# A nanobody at the surface of a YraN family protein

The starting design is a 123-residue nanobody that the prediction cannot place reliably on its target, a YraN family protein from an unclassified Glaciecola. Structures and changes in binding are all computed here, with nothing measured at the bench.

Target sequence: MLSNQYLASNRGYTAEQKAKSYLEQHSLVFIEQNFKSKVSEIDLIMRDQEQLVFVEVKFRKNASHGSAAEQFTKSKRNKLEKAIYYYLLKNKLNAFHTSFRIDVVAIDAEKVNWIKNV

Starting nanobody: QVQLVETGGGLVQAGGSLRLSCVASGGTSGLMLMGWFRQAPGKERDFVAGIALINDATYYQDSVKGRFTISRDNAKNTVYLQMNSLKPEDTAVYYCKAERVFATPGRPKLSVWGRGTLVTVSS

Computed backbone of the complex, before any changes:
């Protein structure tokens, strides 16, 4: 049990680190990871020049379908959006003056599929 | 189509109060932000106050903090701006804005302005 739990935790951590490194190689600047709210968590928070980028990291096949709509259930999308607005509030950022977007980084063990502005 | 209608503008003496209303109609599902901007003659349109519809977080321009209060009535799809202790410098056309900031391919972000309501504050 501990080894299985440890391996699953390491795989999730590796996917987030791979996504972070991939985005940094494409000139995004890292701000924060694993921001938690009561209802949801934001996996990665990056900056693309002046724009905040909230990143959902996904593991496996769903990325190969390519549709941004298929990346989120309605419930998960609502929870992520709530987490984003709590992040803006906590950091004293005015939502009307803050440019931001949501990206998905889908990782198969060998491949990274970066889907912008979902 | 989302449409925004502002009401409540008018002429008021300095130190007075006004309450603006912005009623949203049409496909209002998924709106995330509503707020007020103002444009004085010869100036750019400036942010005044806003509210995030998902969590009721409020935002204010520094010059109006303590004098203006933004609120909403979910049942009526209405956002209000209570303006107290008005000054001649608050004279402007006040515009309501609404946004849906989540975009997907084929479903772009939405940003909609109202027609504006004139507020004139006399000295």

Residues are numbered sequentially along each chain, without an antibody numbering scheme. Every substitution is in the nanobody, and each mutant is compared with the working design, the best one so far.

## Across the CDR loops

Problem: Glycine 35 in CDR1 has no dependable contacts while the pose is unsettled. What does glycine 35 to serine do?

Solution: It is predicted to weaken binding, so glycine stays. The mutant cannot be placed reliably either. There may be little room for a side chain here, but no contacts are available to show it.

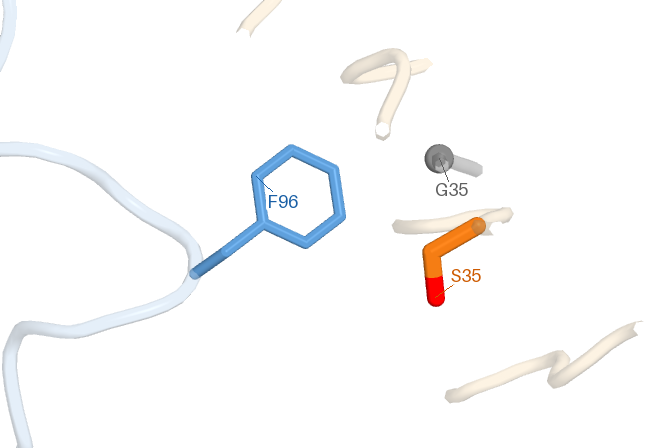
Glycine 35 to serine near the target's Phe96, with the old residue in gray, the new one in orange and target residues in blue. Dashes in these pictures mark polar contacts in a single prediction; the text goes by what most predictions agree on, which may be fewer bonds.

Problem: Met32, also in CDR1, likewise has no known partner. How does methionine 32 to asparagine fare?

Solution: This mutant is predicted to improve binding and becomes the working design. A pose emerges, with Asn32 just grazing the target's Glu81 and Tyr85. A short amide may suit these polar neighbours better than a long hydrophobic chain, though such faint contact explains little.

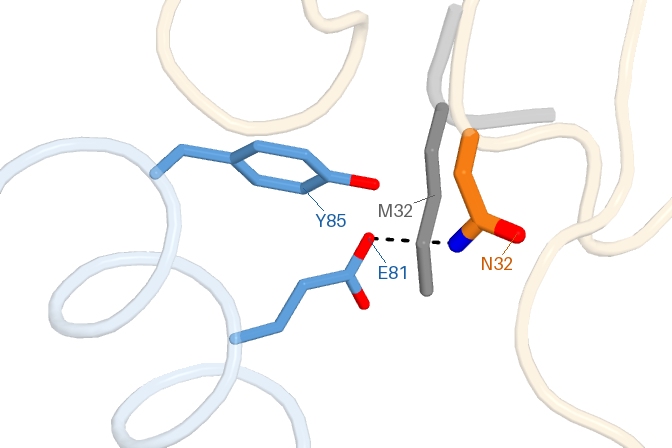
Methionine 32 to asparagine beside the target's Glu81 and Tyr85.

Problem: Thr104 in CDR3 brushes the target's Arg77. What follows from threonine 104 to asparagine?

Solution: Predicted binding is about the same, and threonine is kept. Asn104 hydrogen-bonds to Arg77, while the nanobody's Ala57 settles against the target's Leu89. An exposed hydrogen bond often replaces one with water, which may be why it brings no clear gain.

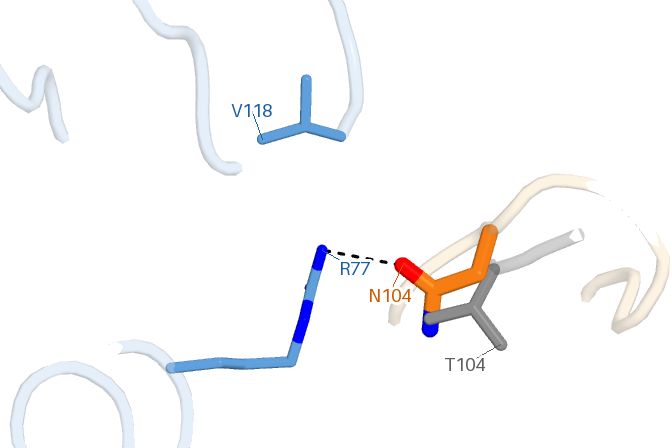
Threonine 104 to asparagine, with the target's Arg77 and Val118.

Problem: Ile51 in CDR2 only skims the target's Phe96. What is the effect of isoleucine 51 to threonine?

Solution: The prediction hardly moves, so isoleucine remains. Thr51 skims Phe96 too, suggesting a marginal position. The nanobody's Tyr59 gains packing on Phe96, but its Ile54 leaves the target's Asn78, and its Asn55 and Tyr59 lose hydrogen bonds to the backbone of the target's Lys82 and Tyr85, respectively.

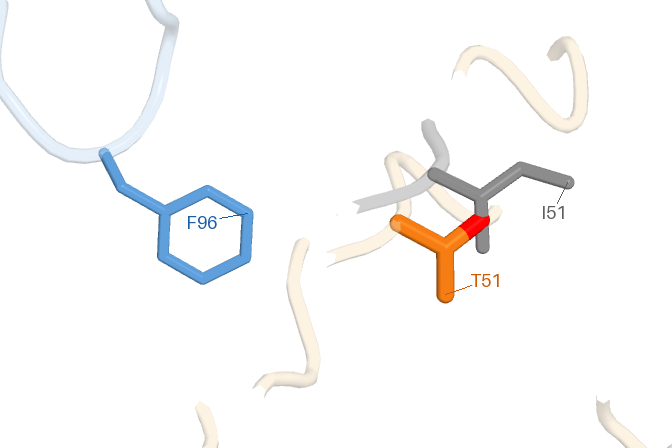
Isoleucine 51 to threonine near the target's Phe96.

## The surface around the target's Tyr85

Problem: Ala57 in CDR2 is in faint contact with the target's Leu89. What comes of alanine 57 to isoleucine?

Solution: The substitution is predicted to strengthen binding greatly and joins the working design. Ile57 rests against the target's Tyr85, Tyr86 and Leu89, which form a largely hydrophobic face of a helix. The branched side chain probably buries surface that alanine is too short to reach.

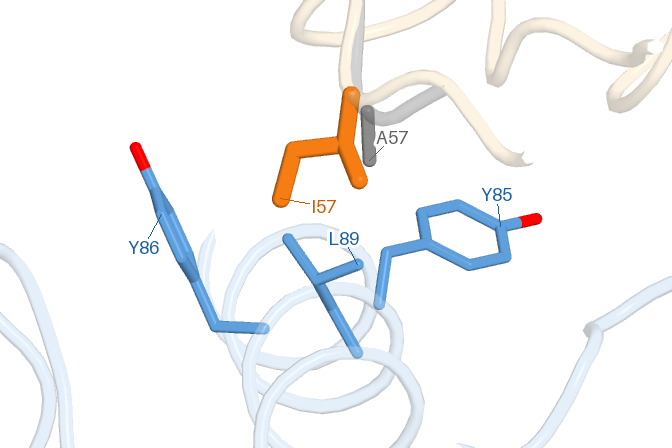
Alanine 57 to isoleucine beside the target's Tyr85, Tyr86 and Leu89.

Problem: Leu33 in CDR1 lies against the target's Tyr85, Ala95 and Phe96. How does leucine 33 to valine compare?

Solution: Binding is predicted to stay much as it is, and leucine is retained. Val33 keeps the same partners, while the nanobody's Tyr59 trades the target's Ala95 for Leu93. Either aliphatic side chain seems adequate here.

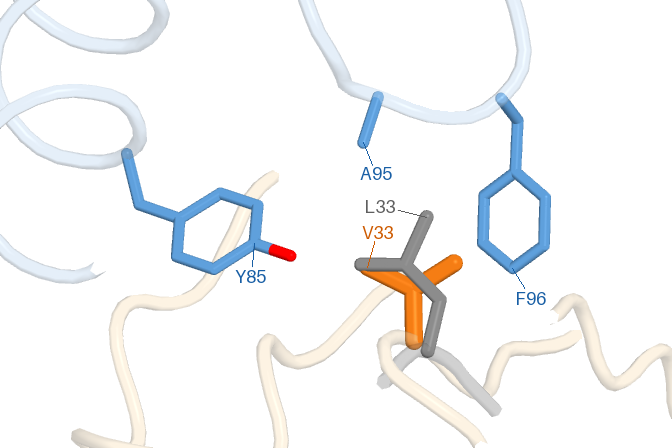
Leucine 33 to valine, with the target's Tyr85, Ala95 and Phe96.

Problem: The nanobody's Ile57 covers the target's Tyr85, Tyr86 and Leu89. What happens with isoleucine 57 to tyrosine?

Solution: This is predicted to impair binding, so Ile57 stays. Tyr57 meets the same residues, but the nanobody's Asn55 loses its packing and backbone hydrogen bond with the target's Lys82, and its Tyr59 loses the bond to the backbone of Tyr85. The nanobody's Lys109 gains a hydrogen bond to the target's Asn117. The ring may crowd CDR2, implying that isoleucine's intermediate size fits better than alanine or tyrosine.

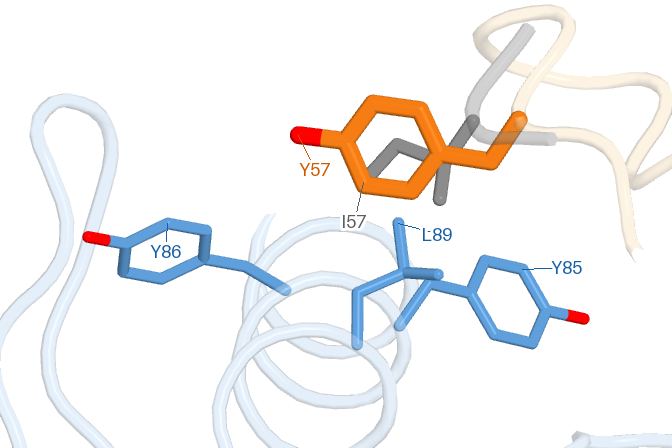
Isoleucine 57 to tyrosine beside the target's Tyr85, Tyr86 and Leu89.

Problem: Ala52 in CDR2 sits against the target's Tyr85. What does alanine 52 to phenylalanine do?

Solution: It is predicted to strengthen binding and is carried into the working design. Phe52 extends from Tyr85 to the target's Leu89 and Ala95, and the nanobody's Tyr59 gains a hydrogen bond to the target's Asn94. The nanobody's Leu33 and Phe47 let go of the target's Tyr85 and His97, respectively, and its Asn55 loses the backbone bond to Lys82. Filling the hydrophobic space between helix and loop probably outweighs these losses.

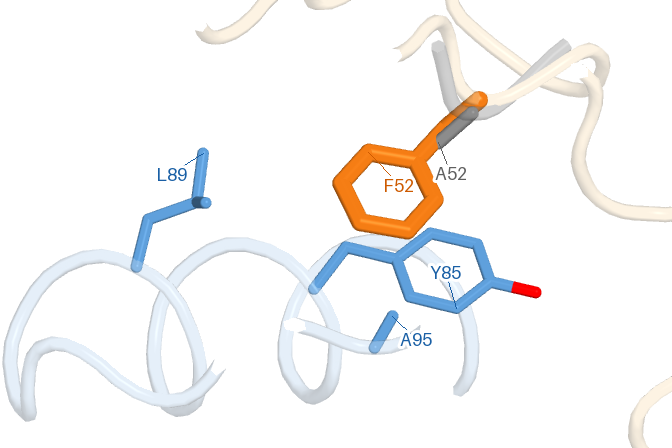
Alanine 52 to phenylalanine among the target's Tyr85, Leu89 and Ala95.

## The polar side chains of CDR2

Problem: The nanobody's Tyr59 packs against the target's Leu89 and Asn94 and hydrogen-bonds to the latter. How does tyrosine 59 to arginine fare?

Solution: Arginine is predicted to weaken binding sharply and is not adopted. It touches Asn94 but lacks the hydrogen bond and the Leu89 contact. The nanobody's Asn32 and Ile54 also lose their hold on the target's Glu81, and its Phe52 leaves Leu89. New contacts from its Phe102 to the target's Tyr85, and from its Lys109 to the backbone of Phe100, do not compensate. The tyrosine ring may brace the wider interface.

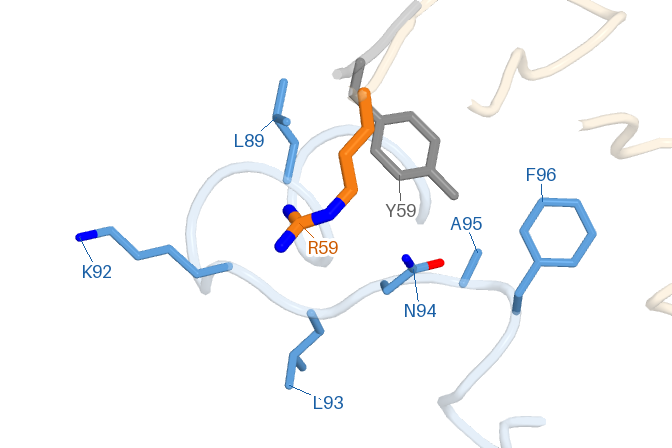
Tyrosine 59 to arginine, with the target's Leu89 and its residues Lys92 through Phe96.

Problem: With Tyr59 still against the target's Leu89 and Asn94, what follows from tyrosine 59 to lysine?

Solution: Again the prediction is a large loss of binding, and tyrosine stays. Lys59 keeps only the packing on Asn94. The same Glu81 and Leu89 contacts disappear elsewhere, and the nanobody's Phe102 again picks up the target's Tyr85. A flexible, charged chain seems a poor replacement for a flat ring.

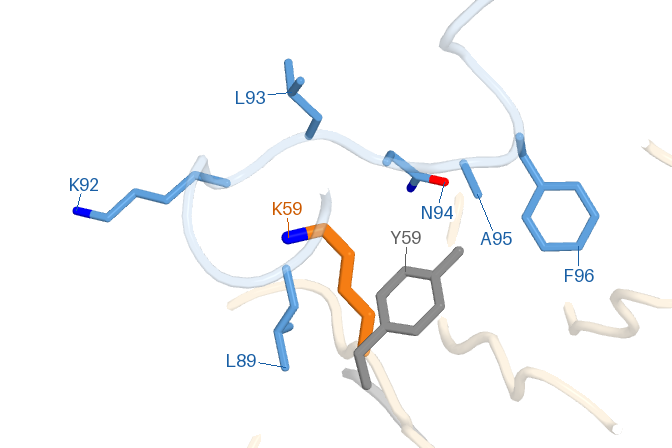
Tyrosine 59 to lysine, with the target's Leu89 and its residues Lys92 through Phe96.

Problem: Tyrosine 59 to glutamate puts the opposite charge beside the target's Leu89 and Asn94. What is the result?

Solution: It too is predicted to impair binding severely and is set aside. Glu59 merely rests on Asn94, and the nanobody's Asn32, Phe52 and Ile54 suffer the same losses. Since both charges fare alike, the likely cause is the missing ring and hydroxyl, whatever the sign of the charge.

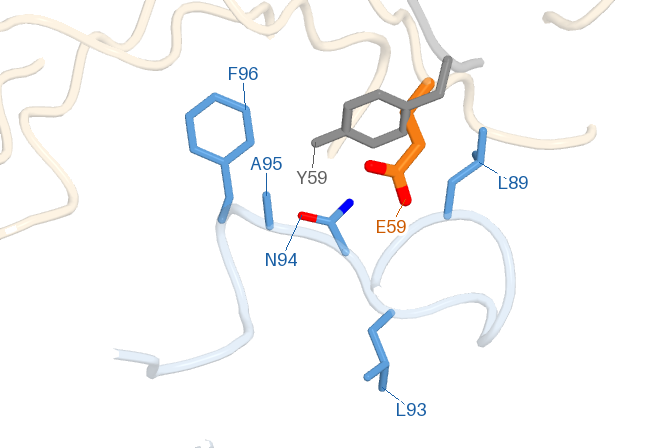
Tyrosine 59 to glutamate, with the target's Leu89 and its residues Leu93 through Phe96.

Problem: The nanobody's Asn55 leans on the target's Lys82. What does asparagine 55 to aspartate do?

Solution: This mutant is predicted to weaken binding greatly, so asparagine remains. Asp55 keeps the packing and forms a salt bridge with Lys82, and the nanobody's Phe102 and Lys109 gain the contacts seen with Arg59. However, its Asn32 and Ile54 come away from the target's Glu81. The salt bridge may not repay the cost of stripping water from the charges, though the contacts leave the size of the drop unexplained.

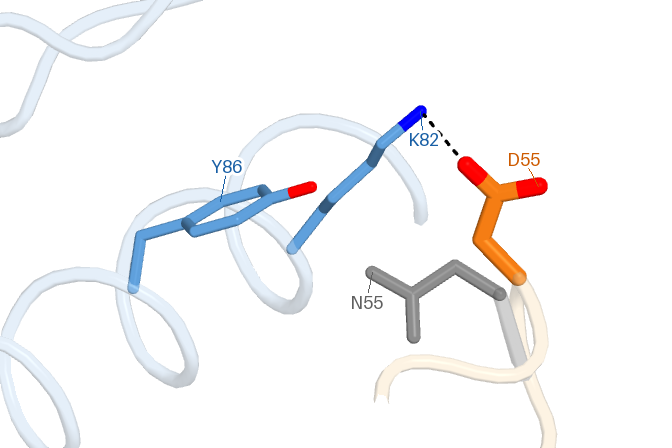
Asparagine 55 to aspartate near the target's Lys82 and Tyr86.

## The target's strand, loop and helix

Problem: The nanobody's Phe102, in CDR3, nestles against the target's Glu81, Phe100, Arg101 and Ile102. What is the effect of phenylalanine 102 to tyrosine?

Solution: The substitution is predicted to impair binding heavily and is dropped. The mutant has no reliable pose, so its contacts cannot be read. The ring may occupy a snug site with neither room nor a partner for an added hydroxyl.

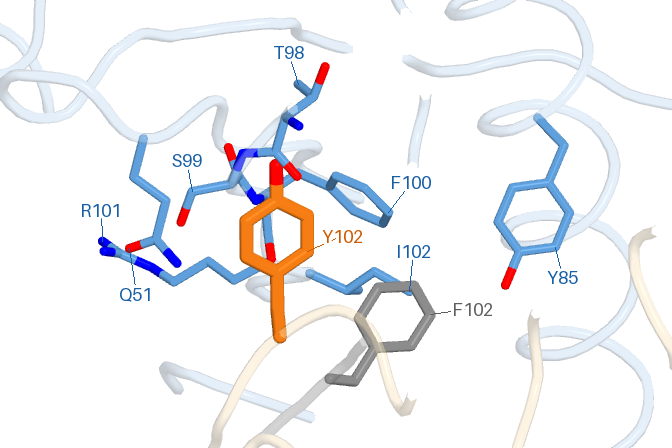
Phenylalanine 102 to tyrosine, overlaid on the working design's pose, with the target's Gln51, Tyr85 and Thr98 through Ile102.

Problem: In the working design, Gly35 of CDR1 lies just within reach of the target's Phe96. What comes of glycine 35 to leucine?

Solution: Predicted binding falls steeply, and glycine is kept. The complex can no longer be modelled with confidence. Leucine may take up space that Phe96 or the nanobody's own side chains need.

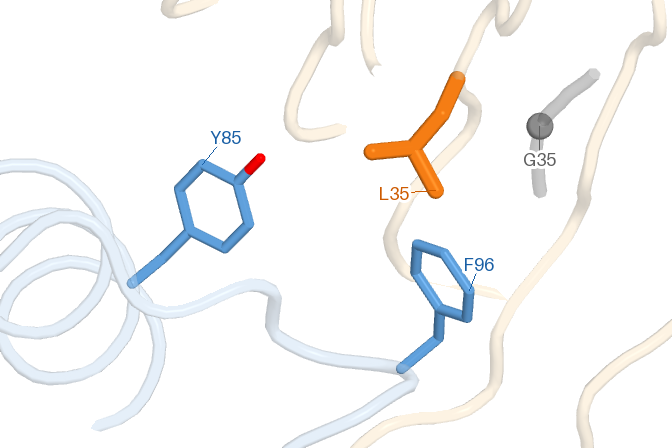
Glycine 35 to leucine, with the target's Tyr85 and Phe96.

Problem: At that same light contact with the target's Phe96, how does glycine 35 to histidine fare?

Solution: Histidine is also predicted to weaken binding greatly, so Gly35 stays. The pose again becomes uncertain. Small polar, aliphatic and aromatic replacements all fare worse, suggesting a need for empty space or for glycine's backbone flexibility.

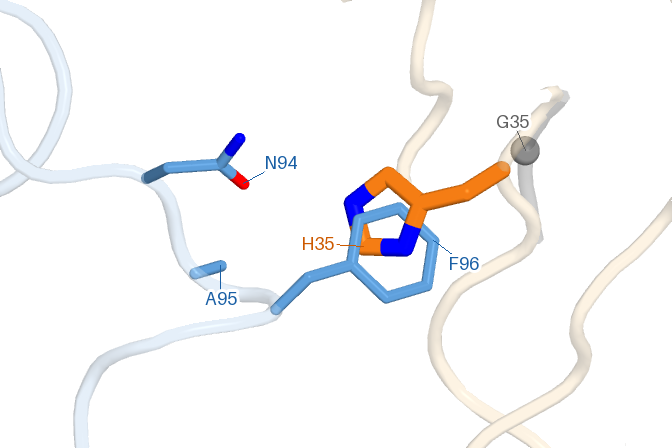
Glycine 35 to histidine, overlaid on the working design's pose, with the target's Asn94, Ala95 and Phe96.

Problem: With Phe52 present, the nanobody's Leu33 touches the target's Ala95 and Phe96. What does leucine 33 to valine do in this setting?

Solution: No clear change in binding is predicted, and leucine remains. Val33 keeps Phe96 but no longer reaches Ala95, so that contact appears dispensable.

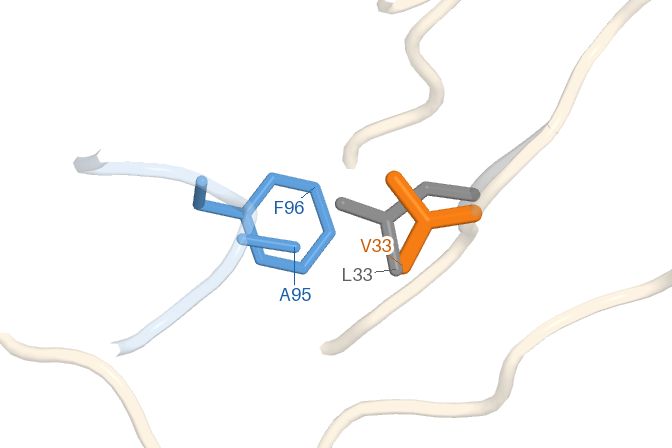
Leucine 33 to valine beside the target's Ala95 and Phe96.

Problem: Ile54 in CDR2 lies along the target's Asn78, Glu81, Lys82 and Tyr85. How does isoleucine 54 to leucine compare?

Solution: Predicted binding is essentially unchanged, so isoleucine is retained. Leu54 holds all these contacts except Glu81, suggesting that hydrophobic bulk matters more than branching. Losing this Glu81 contact is therefore unlikely, on its own, to explain the drops at positions 55 and 59.

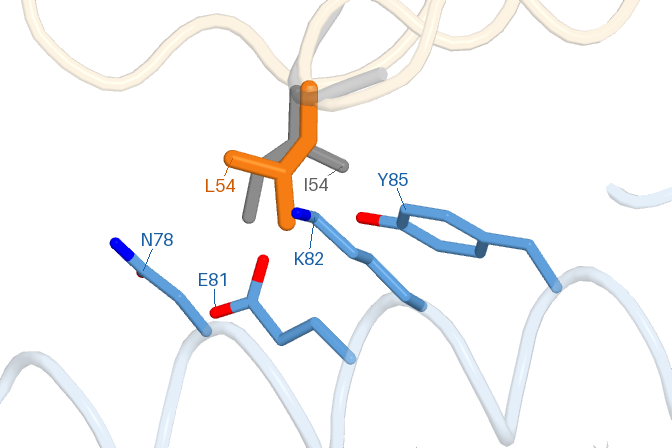
Isoleucine 54 to leucine along the target's Asn78, Glu81, Lys82 and Tyr85.

## What the target wants from a binder

The best design combines methionine 32 to asparagine, alanine 57 to isoleucine and alanine 52 to phenylalanine. It has a confidently modelled interface and is predicted to bind far better than the start.

Final nanobody: QVQLVETGGGLVQAGGSLRLSCVASGGTSGLNLMGWFRQAPGKERDFVAGIFLINDITYYQDSVKGRFTISRDNAKNTVYLQMNSLKPEDTAVYYCKAERVFATPGRPKLSVWGRGTLVTVSS

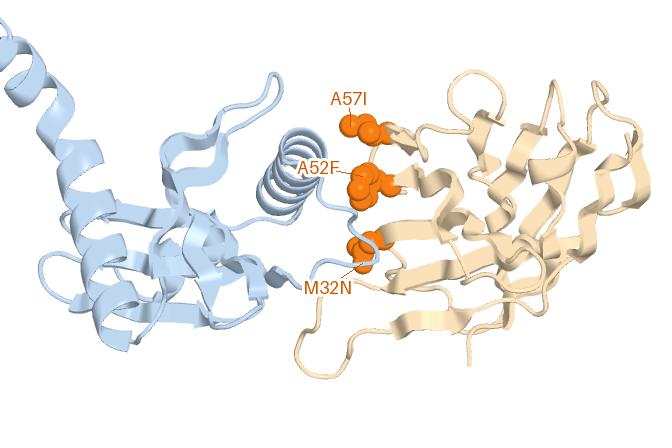
The whole final complex, with the target in pale blue, the nanobody in pale orange and the side chains that differ from the start as orange spheres.

The predictions favor hydrophobic cover for the target's helix from CDR2: phenylalanine at 52 against Tyr85 and Leu89, isoleucine at 57 against Tyr86, and isoleucine or leucine at 54. They favor the nanobody's Tyr59 for spanning Leu89 and Asn94, and neutral amides at 32 and 55 beside the target's Glu81 and Lys82.

The target's Phe96 is surrounded by the nanobody's Leu33, Phe37, Phe47, Lys97 and Glu99. Of these only position 33 is varied, and it accepts valine. Nearby, the predictions prefer glycine at 35. The nanobody's Val101 and Phe102 cover the target's Phe100, and its Lys109 hydrogen-bonds to the target's Ser99.

The predictions argue against adding a side chain at nanobody position 35, tyrosine at 57 or 102, a charged replacement for Tyr59, and aspartate at 55. On this target they favor well-fitted hydrophobic packing over an added hydrogen bond or salt bridge at the edge of the interface.